Student: How can an antibody grip a site where a loop with exposed backbone and greasy side chains lies among acidic and basic residues? That is the problem posed by a Rhizobium transcriptional regulator with an XRE-family HTH domain.

The target sequence is: MSISLSNLDKSNAQPIPPVNAAAVLRTARETIGYSVDDLAVTCGLLVAEIEEVESGEDTDSAKIKRIAAALQLPLTSLGLE

The starting antibody Fv is: VH: QVQLQESGPGLVKPSETLSLTCTVSGFSLTNFYIHWVRQAPGKGLEWLGVINLKGSTSYNTPFTSRLTISVDTSKNQFSLKLSSVTAADTAVYYCARSNVDDDWHWGQGTLVTVSS VL: EIVLTQSPDFQSVTPKEKVTITCRASQSVLSFLHWYQQKPDQSPKLLIKHVSELQSGIPSRFSGSGSGTDFTLTINSLEAEDAATYYCQQSLAFPFTFGQGTKLEIK

Predicted complex (target, then binder):
């Protein structure tokens, strides 16, 4: 059975692969040239907390949302919405 | 139901170290932060720094050379030490608990007077 | 450091009137803007978090609005018990900062 992607604005209802939020966040930070220290100050999280999120050790959605907001990433790019 | 209680000496001599303790009770099992905030008499609120349960800290820039915030999780106690105090450090000192969702709860505050 | 500037510094108001207090941030704080009430000899009390989220036990006459850099606390139909100093606070970026405060008195 196939599902038409036109019903979803460019989608054939194919599942989107799981998003590795940790990797997406780290790549985005590095792309804009932020150190972990720069990001920690910018999003009001401690340096160790940024490191734990970027390693995948901490999956707290509220921390991920703070980092995403500071990096101007839509939550959909992280699989959170 | 979250309760925070600041304690410590109310009078500290100039050039000495101000030392305060915050005891936290009546809370959930989730991670939280302890902030120290002070308010000089008749003045506004000044954020000093923050610590998490693992002991990681961030300090407001003017205080980085004098301020130490620490935690003893076995006692649910958080400590503030501010060295080399002057009269400008006279204030009510608050500890406050927050989490990543910005749920904030404040202690009653304790007045510390720096005077000879 | 993100500076929060409140307006006015002081306001004397008549009960039942509508009061607005503004908070302007020196750069965007997104939605990480909170409002506190502080009465004499008491600790700050969180009224509203994240711009407009009224906290449990706070009367519905309190509301918040705004986004980015411009925020407003509104008290509809002021009560005598609302005489206090009000602070905005941002929790987007370290160091966390407070506005200078707005003192409300009852005429």
């Amino acid at each position: 059975m196939s599902i038409s992607l036109s019903n979803l604005d460019k989608s054939n209802a194919q599942p989107i692969p799981p998003v590795n939020a940790a990797a997406v966040l780290r790549t985005a930070r590095e792309t804009i040239g932020y150190s972990v220290d720069d990001l920690a100050v910018t999003c009001g999280l401690l340096v160790a907390e940024i490191e734990e999120v970027e390693s995948g050790e901490d999956t707290d959605s509220a921390k991920i949302k703070r980092i995403a907001a500071a990096l101007q990433l839509p939550l959909t790019s992280l699989g959170l919405e | 139901q979250v309760q925070l209680q600041e304690s410590g000496p109310g009078l500290v001599k100039p050039s000495e170290t101000l030392s305060l303790t915050c005891t936290v009770s009546g809370f959930s099992l989730t991670n939280f932060y302890i902030h120290w905030v002070r308010q000089a008499p008749g003045k506004g609120l000044e954020w000093l720094g923050v610590i998490n349960l693992k002991g990681s800290t961030s300090y407001n820039t003017p205080f980085t050379s004098r301020l130490t915030i620490s935690v003893d999780t076995s006692k649910n106690q958080f400590s503030l030490k501010l060295s080399s105090v002057t009269a400008a450090d006279t204030a009510v000192y608050y500890c406050a608990r927050s989490n990543v969702d910005d749920d904030w709860h404040w202690g009653q505050g304790t007045l510390v007077t720096v005077s000879s | 450091e993100i500076v929060l500037t409140q307006s006015p510094d002081f306001q004397s108001v008549t009960p039942k009137e509508k009061v607005t207090i503004t908070c302007r941030a020196s750069q965007s704080v997104l939605s990480f803007l909170h409002w506190y009430q502080q009465k004499p000899d008491q600790s700050p009390k969180l009224l509203i978090k994240h711009v407009s989220e009224l906290q449990s036990g706070i009367p519905s006459r309190f509301s918040g609005s705004g986004s980015g850099t411009d925020f407003t606390l509104t008290i509809n139909s002021l009560e005598a018990e609302d005489a206090a100093t009000y602070y905005c606070q941002q929790s987007l970026a370290f160091p966390f900062t407070f506005g200078q405060g707005t003192k409300l008195e009852i005429k």

Tutor: It has to cover nonpolar surface while giving the polar groups partners. Every structure and outcome here is computed by a prediction model, with no lab measurement. Numbering is sequential along each chain; antibody residues are marked heavy or light, and the rest are the target's.

Student: Which direction does binding move with heavy Y33W, heavy S58N and light F32K?

Tutor: Sharply downward, in the prediction. Originally, heavy Y33 rests against target L46 and E49 and hydrogen-bonds to E49, heavy S58 grazes L46, and light F32 lies against R66. The candidate has no reliable modelled placement. Losing the tyrosine hydroxyl or putting lysine near arginine could hurt, but the effects cannot be separated.

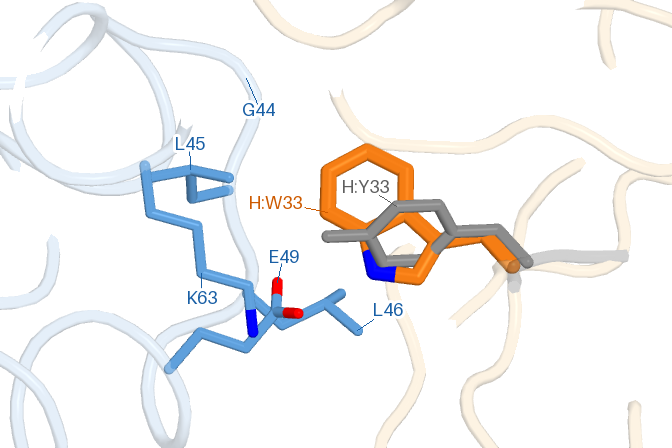
Heavy Y33W is laid onto the earlier pose near target L46 and E49, with the old side chain gray, the new one orange and target residues blue. Here and below, any dashes link polar atoms that lie close in one sampled model; a bond that most other predictions lack is treated as absent in the text.

Student: Pick the word for binding with light S91T, L92M and F94S: stronger or weaker?

Tutor: Much weaker, as modelled. These CDR-L3 residues hydrogen-bond through their backbones: light S91 to R66, light L92 to the G44 backbone, and light F94 to the V41 backbone. Light F94 also covers G44, L45 and L46. Serine would offer far less nonpolar surface, but with no dependable pose, that is only one suspect.

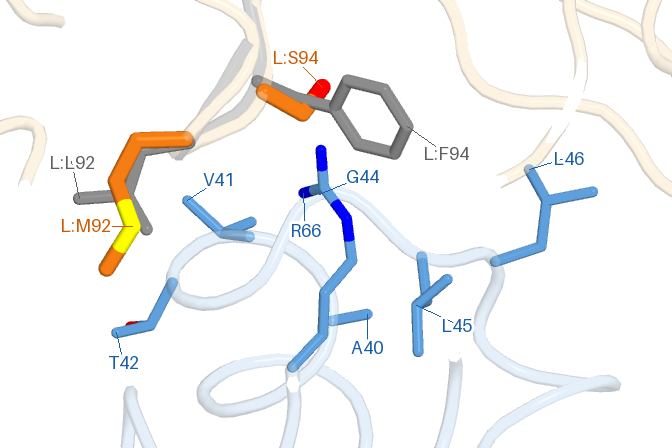
Light F94S and L92M are shown with target V41, G44, L45, L46 and R66.

Student: True or false: light L30V would impair recognition of the target?

Tutor: True, predicted recognition suffers badly. Light L30, in CDR-L1, only brushes A69, yet the shorter, beta-branched valine leaves no trustworthy pose. So faint a contact doesn't explain the loss. The starting antibody remains the working design.

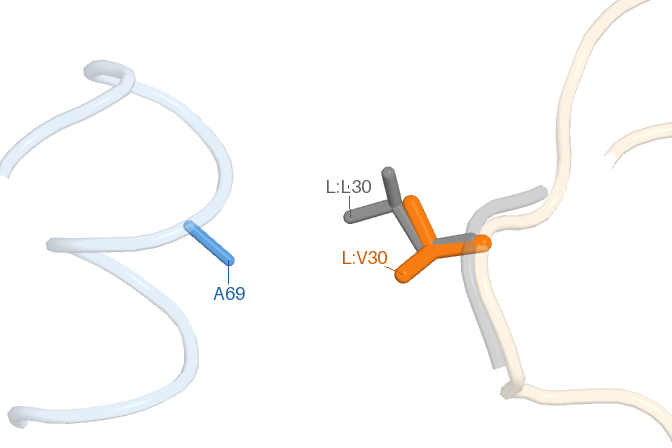
Light L30V is shown with target A69.

Student: Is light L92M alone better, worse or the same as the working design?

Tutor: Better in predicted binding, and it is carried forward. Methionine keeps leucine's backbone hydrogen bond with G44, so the contacts don't reveal why; perhaps an unbranched side chain fits more easily. This suggests the earlier CDR-L3 loss involves light S91T or F94S.

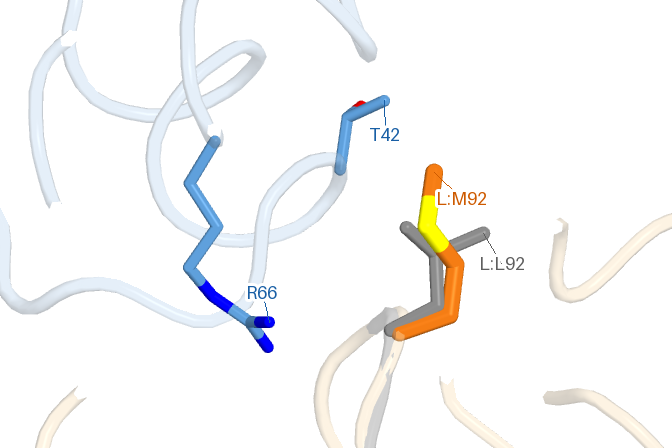
Light L92M is shown with target T42 and R66.

Student: If a candidate with light F32Y were built, would it beat the working design?

Tutor: Most likely yes, by the prediction, so the tyrosine stays. Both rings lie against R66, and aromatic faces generally suit arginine's flat, charged end. The hydroxyl may suit these polar surroundings, although no new hydrogen bond from it appears.

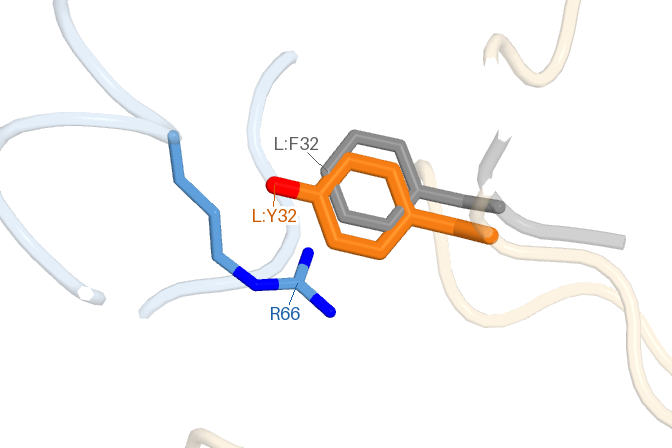
Light F32Y is shown with target R66.

Student: Evaluate the effect on affinity of heavy N52D with light Y32F and M92L.

Tutor: Predicted affinity falls steeply. Heavy D52 keeps asparagine's contact with L46 but brings a negative charge close to E49. Light F32 still meets R66, and light L92 keeps its G44 bond while adding a backbone bond to R66. Repulsion is plausible, but this candidate also undoes both earlier gains.

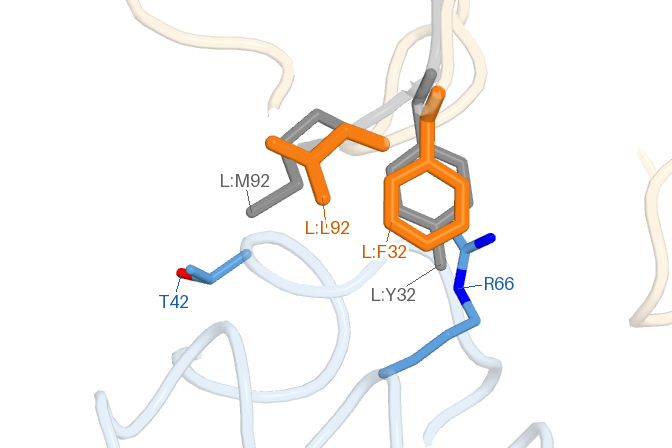
Light M92L and Y32F are shown with target T42 and R66.

Student: Which way does binding move with heavy T57S, heavy V100T and light S91A?

Tutor: Upward, as computed, and all three join the working design. In CDR-H3, heavy V100 touches A62 and K63, whereas threonine touches D60 and K63; a similarly shaped but more polar residue may suit those charged neighbours. Light A91 loses serine's side-chain hydrogen bond to R66 but keeps the backbone one, and light M92 gains a backbone bond to R66. Heavy position 57 skims L46 either way. No single substitution can take the credit.

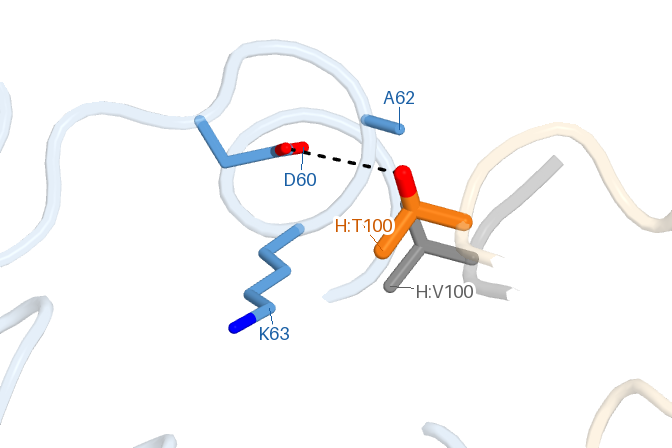
Heavy V100T is shown with target D60, A62 and K63.

Student: Is binding stronger or weaker with light L30I?

Tutor: Neither; it is predicted to be about equal, so leucine stays. Isoleucine brushes A69 just as lightly. Since it is beta-branched too, branching alone cannot explain the valine result; size may matter.

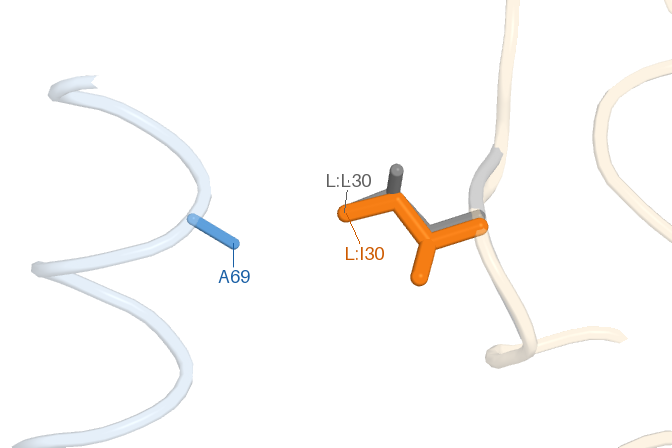
Light L30I is shown with target A69.

Student: True or false: heavy T100S would impair recognition?

Tutor: True, modelled recognition declines, and threonine stays. Serine still touches K63 but trades packing against D60 for a hydrogen bond to it. Threonine's methyl group may provide a fit worth more than that bond, which must compete with water.

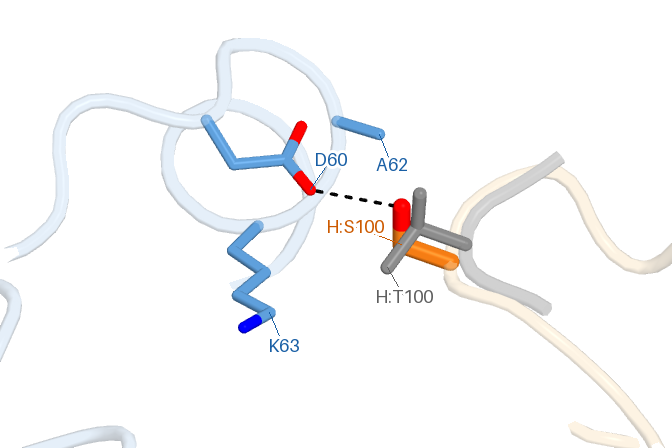
Heavy T100S is shown with target D60, A62 and K63.

Student: Is a candidate with heavy Y33H, heavy T100S and light Y32F better, worse or the same?

Tutor: Far worse in predicted binding. Heavy H33 keeps the contact and hydrogen bond with E49 but loses L46, as does light F94. Heavy S100 sits against A62 and K63 rather than D60 and K63, light F32 stays on R66, and heavy N52 gains a bond to E49. Uncovering L46 may be costly, though the other two substitutions each look unfavorable already.

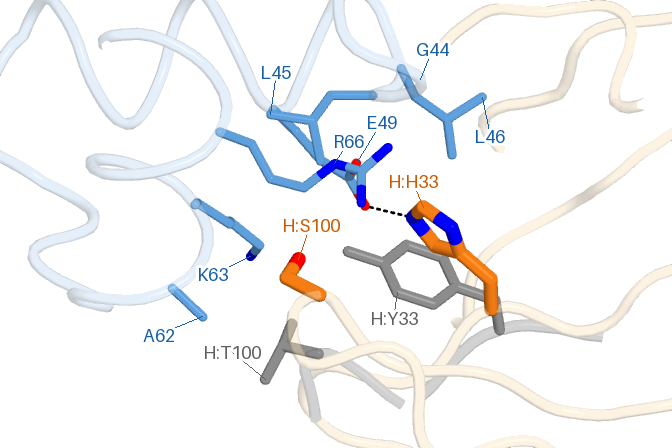
Heavy Y33H and T100S are shown with target L46, E49, A62 and K63.

Student: Assuming light A93M were built, would it beat the working design?

Tutor: Probably not; they are expected to be even, so alanine stays. Both side chains rest against T42, and the extra length finds no new partner.

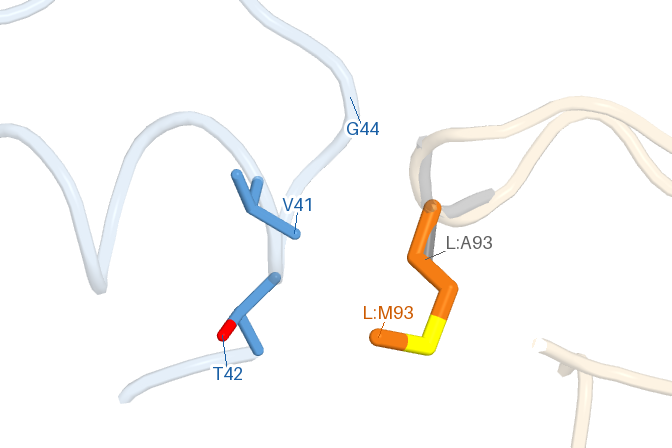
Light A93M is shown with target V41, T42 and G44.

Student: Evaluate the effect of heavy N31D on affinity.

Tutor: There is no discernible effect on computed affinity, and asparagine stays. Heavy N31, in CDR-H1, hydrogen-bonds to D60. Aspartate instead forms a salt bridge with K63 while sitting near the acidic D58 and D60, so attraction and repulsion may cancel.

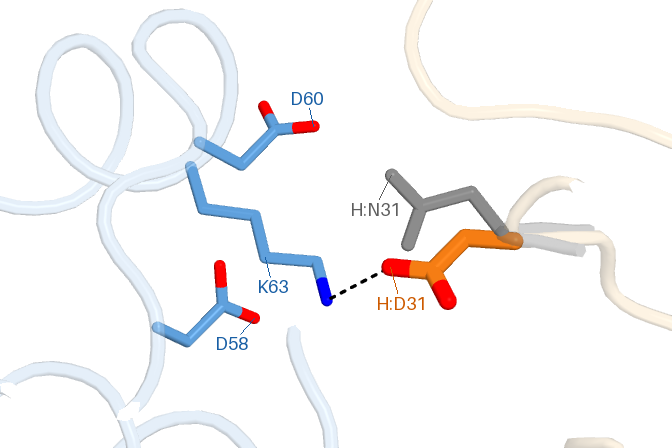
Heavy N31D is shown with target D58, D60 and K63.

Student: Where does binding go with heavy N52D, heavy T100G and light Y32F?

Tutor: Far downward in the prediction, and the antibody sits differently. Heavy position 52 leaves L46 for P17, heavy position 100 leaves D60 and K63 to graze V19, and light position 32 leaves R66 for A23, V24 and T27. Together, the substitutions may weaken the original fit enough to displace it.

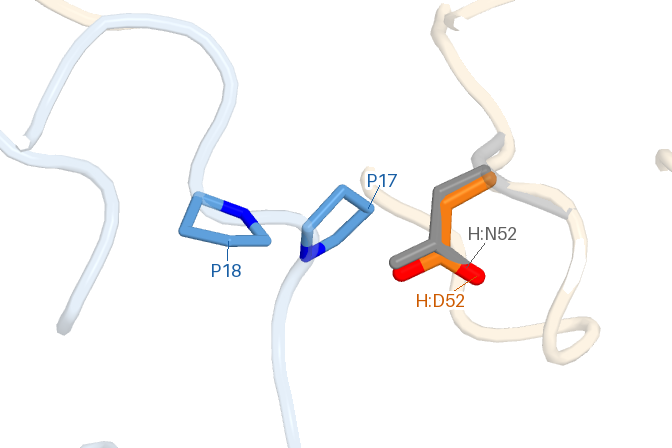
Heavy N52D is shown near target P17 and P18, with the old binder laid onto the new pose.

Student: Choose the word for binding with heavy Y33H, K54R and S57T: stronger or weaker?

Tutor: Weaker, as modelled, so none is kept. Heavy H33 hydrogen-bonds to E49 but lacks tyrosine's packing against L46 and E49. Heavy R54 preserves the salt bridge to E52, and heavy T57 still skims L46. Elsewhere, heavy N52 gains a bond to E49 and heavy T100 loses K63. Both histidine candidates give up contact with L46, suggesting the larger ring matters, though neither isolates it.

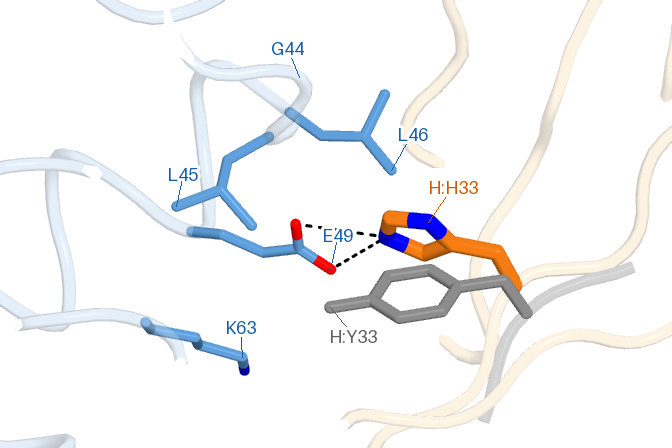
Heavy Y33H is shown with target L46, E49 and K63.

Student: True or false: heavy S57F would impair recognition?

Tutor: False; predicted recognition holds steady, and serine stays. Even a large ring at this CDR-H2 position hardly reaches L46, which suggests the side chain contributes little.

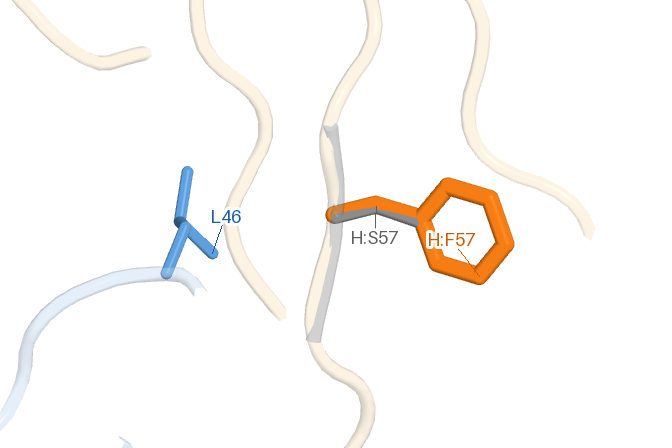
Heavy S57F is shown with target L46.

Student: Which design comes out best overall?

Tutor: The one carrying heavy T57S and V100T with light F32Y, S91A and L92M. It is predicted to bind far better than the start, with a confidently modelled interface.

Its sequence is: VH: QVQLQESGPGLVKPSETLSLTCTVSGFSLTNFYIHWVRQAPGKGLEWLGVINLKGSSSYNTPFTSRLTISVDTSKNQFSLKLSSVTAADTAVYYCARSNTDDDWHWGQGTLVTVSS VL: EIVLTQSPDFQSVTPKEKVTITCRASQSVLSYLHWYQQKPDQSPKLLIKHVSELQSGIPSRFSGSGSGTDFTLTINSLEAEDAATYYCQQAMAFPFTFGQGTKLEIK

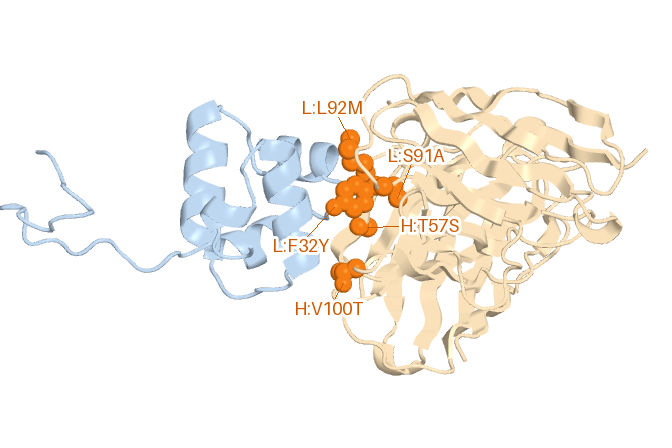
The whole final complex shows the target in pale blue, the binder in pale orange and the side chains that differ from the start as orange spheres.

Student: So what does this target want from a binder?

Tutor: The predictions favor covering its nonpolar loop while pairing with the exposed backbone. Aromatic heavy Y33 and light F94 surround L46, helped by heavy N52 and S56, while the backbones of light M92 and F94 bond to G44 and V41. Methionine is preferred to leucine at light 92.

Around that patch, they favor matched polar partners: heavy Y33 for E49, basic heavy K54 for E52, heavy N31 for D60, and threonine at heavy 100 against D60 and K63. R66 takes acidic heavy D102, the CDR-L3 backbone and a ring at light 32, preferably tyrosine. Heavy 57 and light 93 tolerate the larger residues tried, without gain.

The predictions argue against shrinking heavy 100 or light 30. Less certainly, since the evidence comes from combined substitutions, they also disfavor an acid at heavy 52 beside E49, lysine at light 32 beside R66, and replacing the rings that cover L46.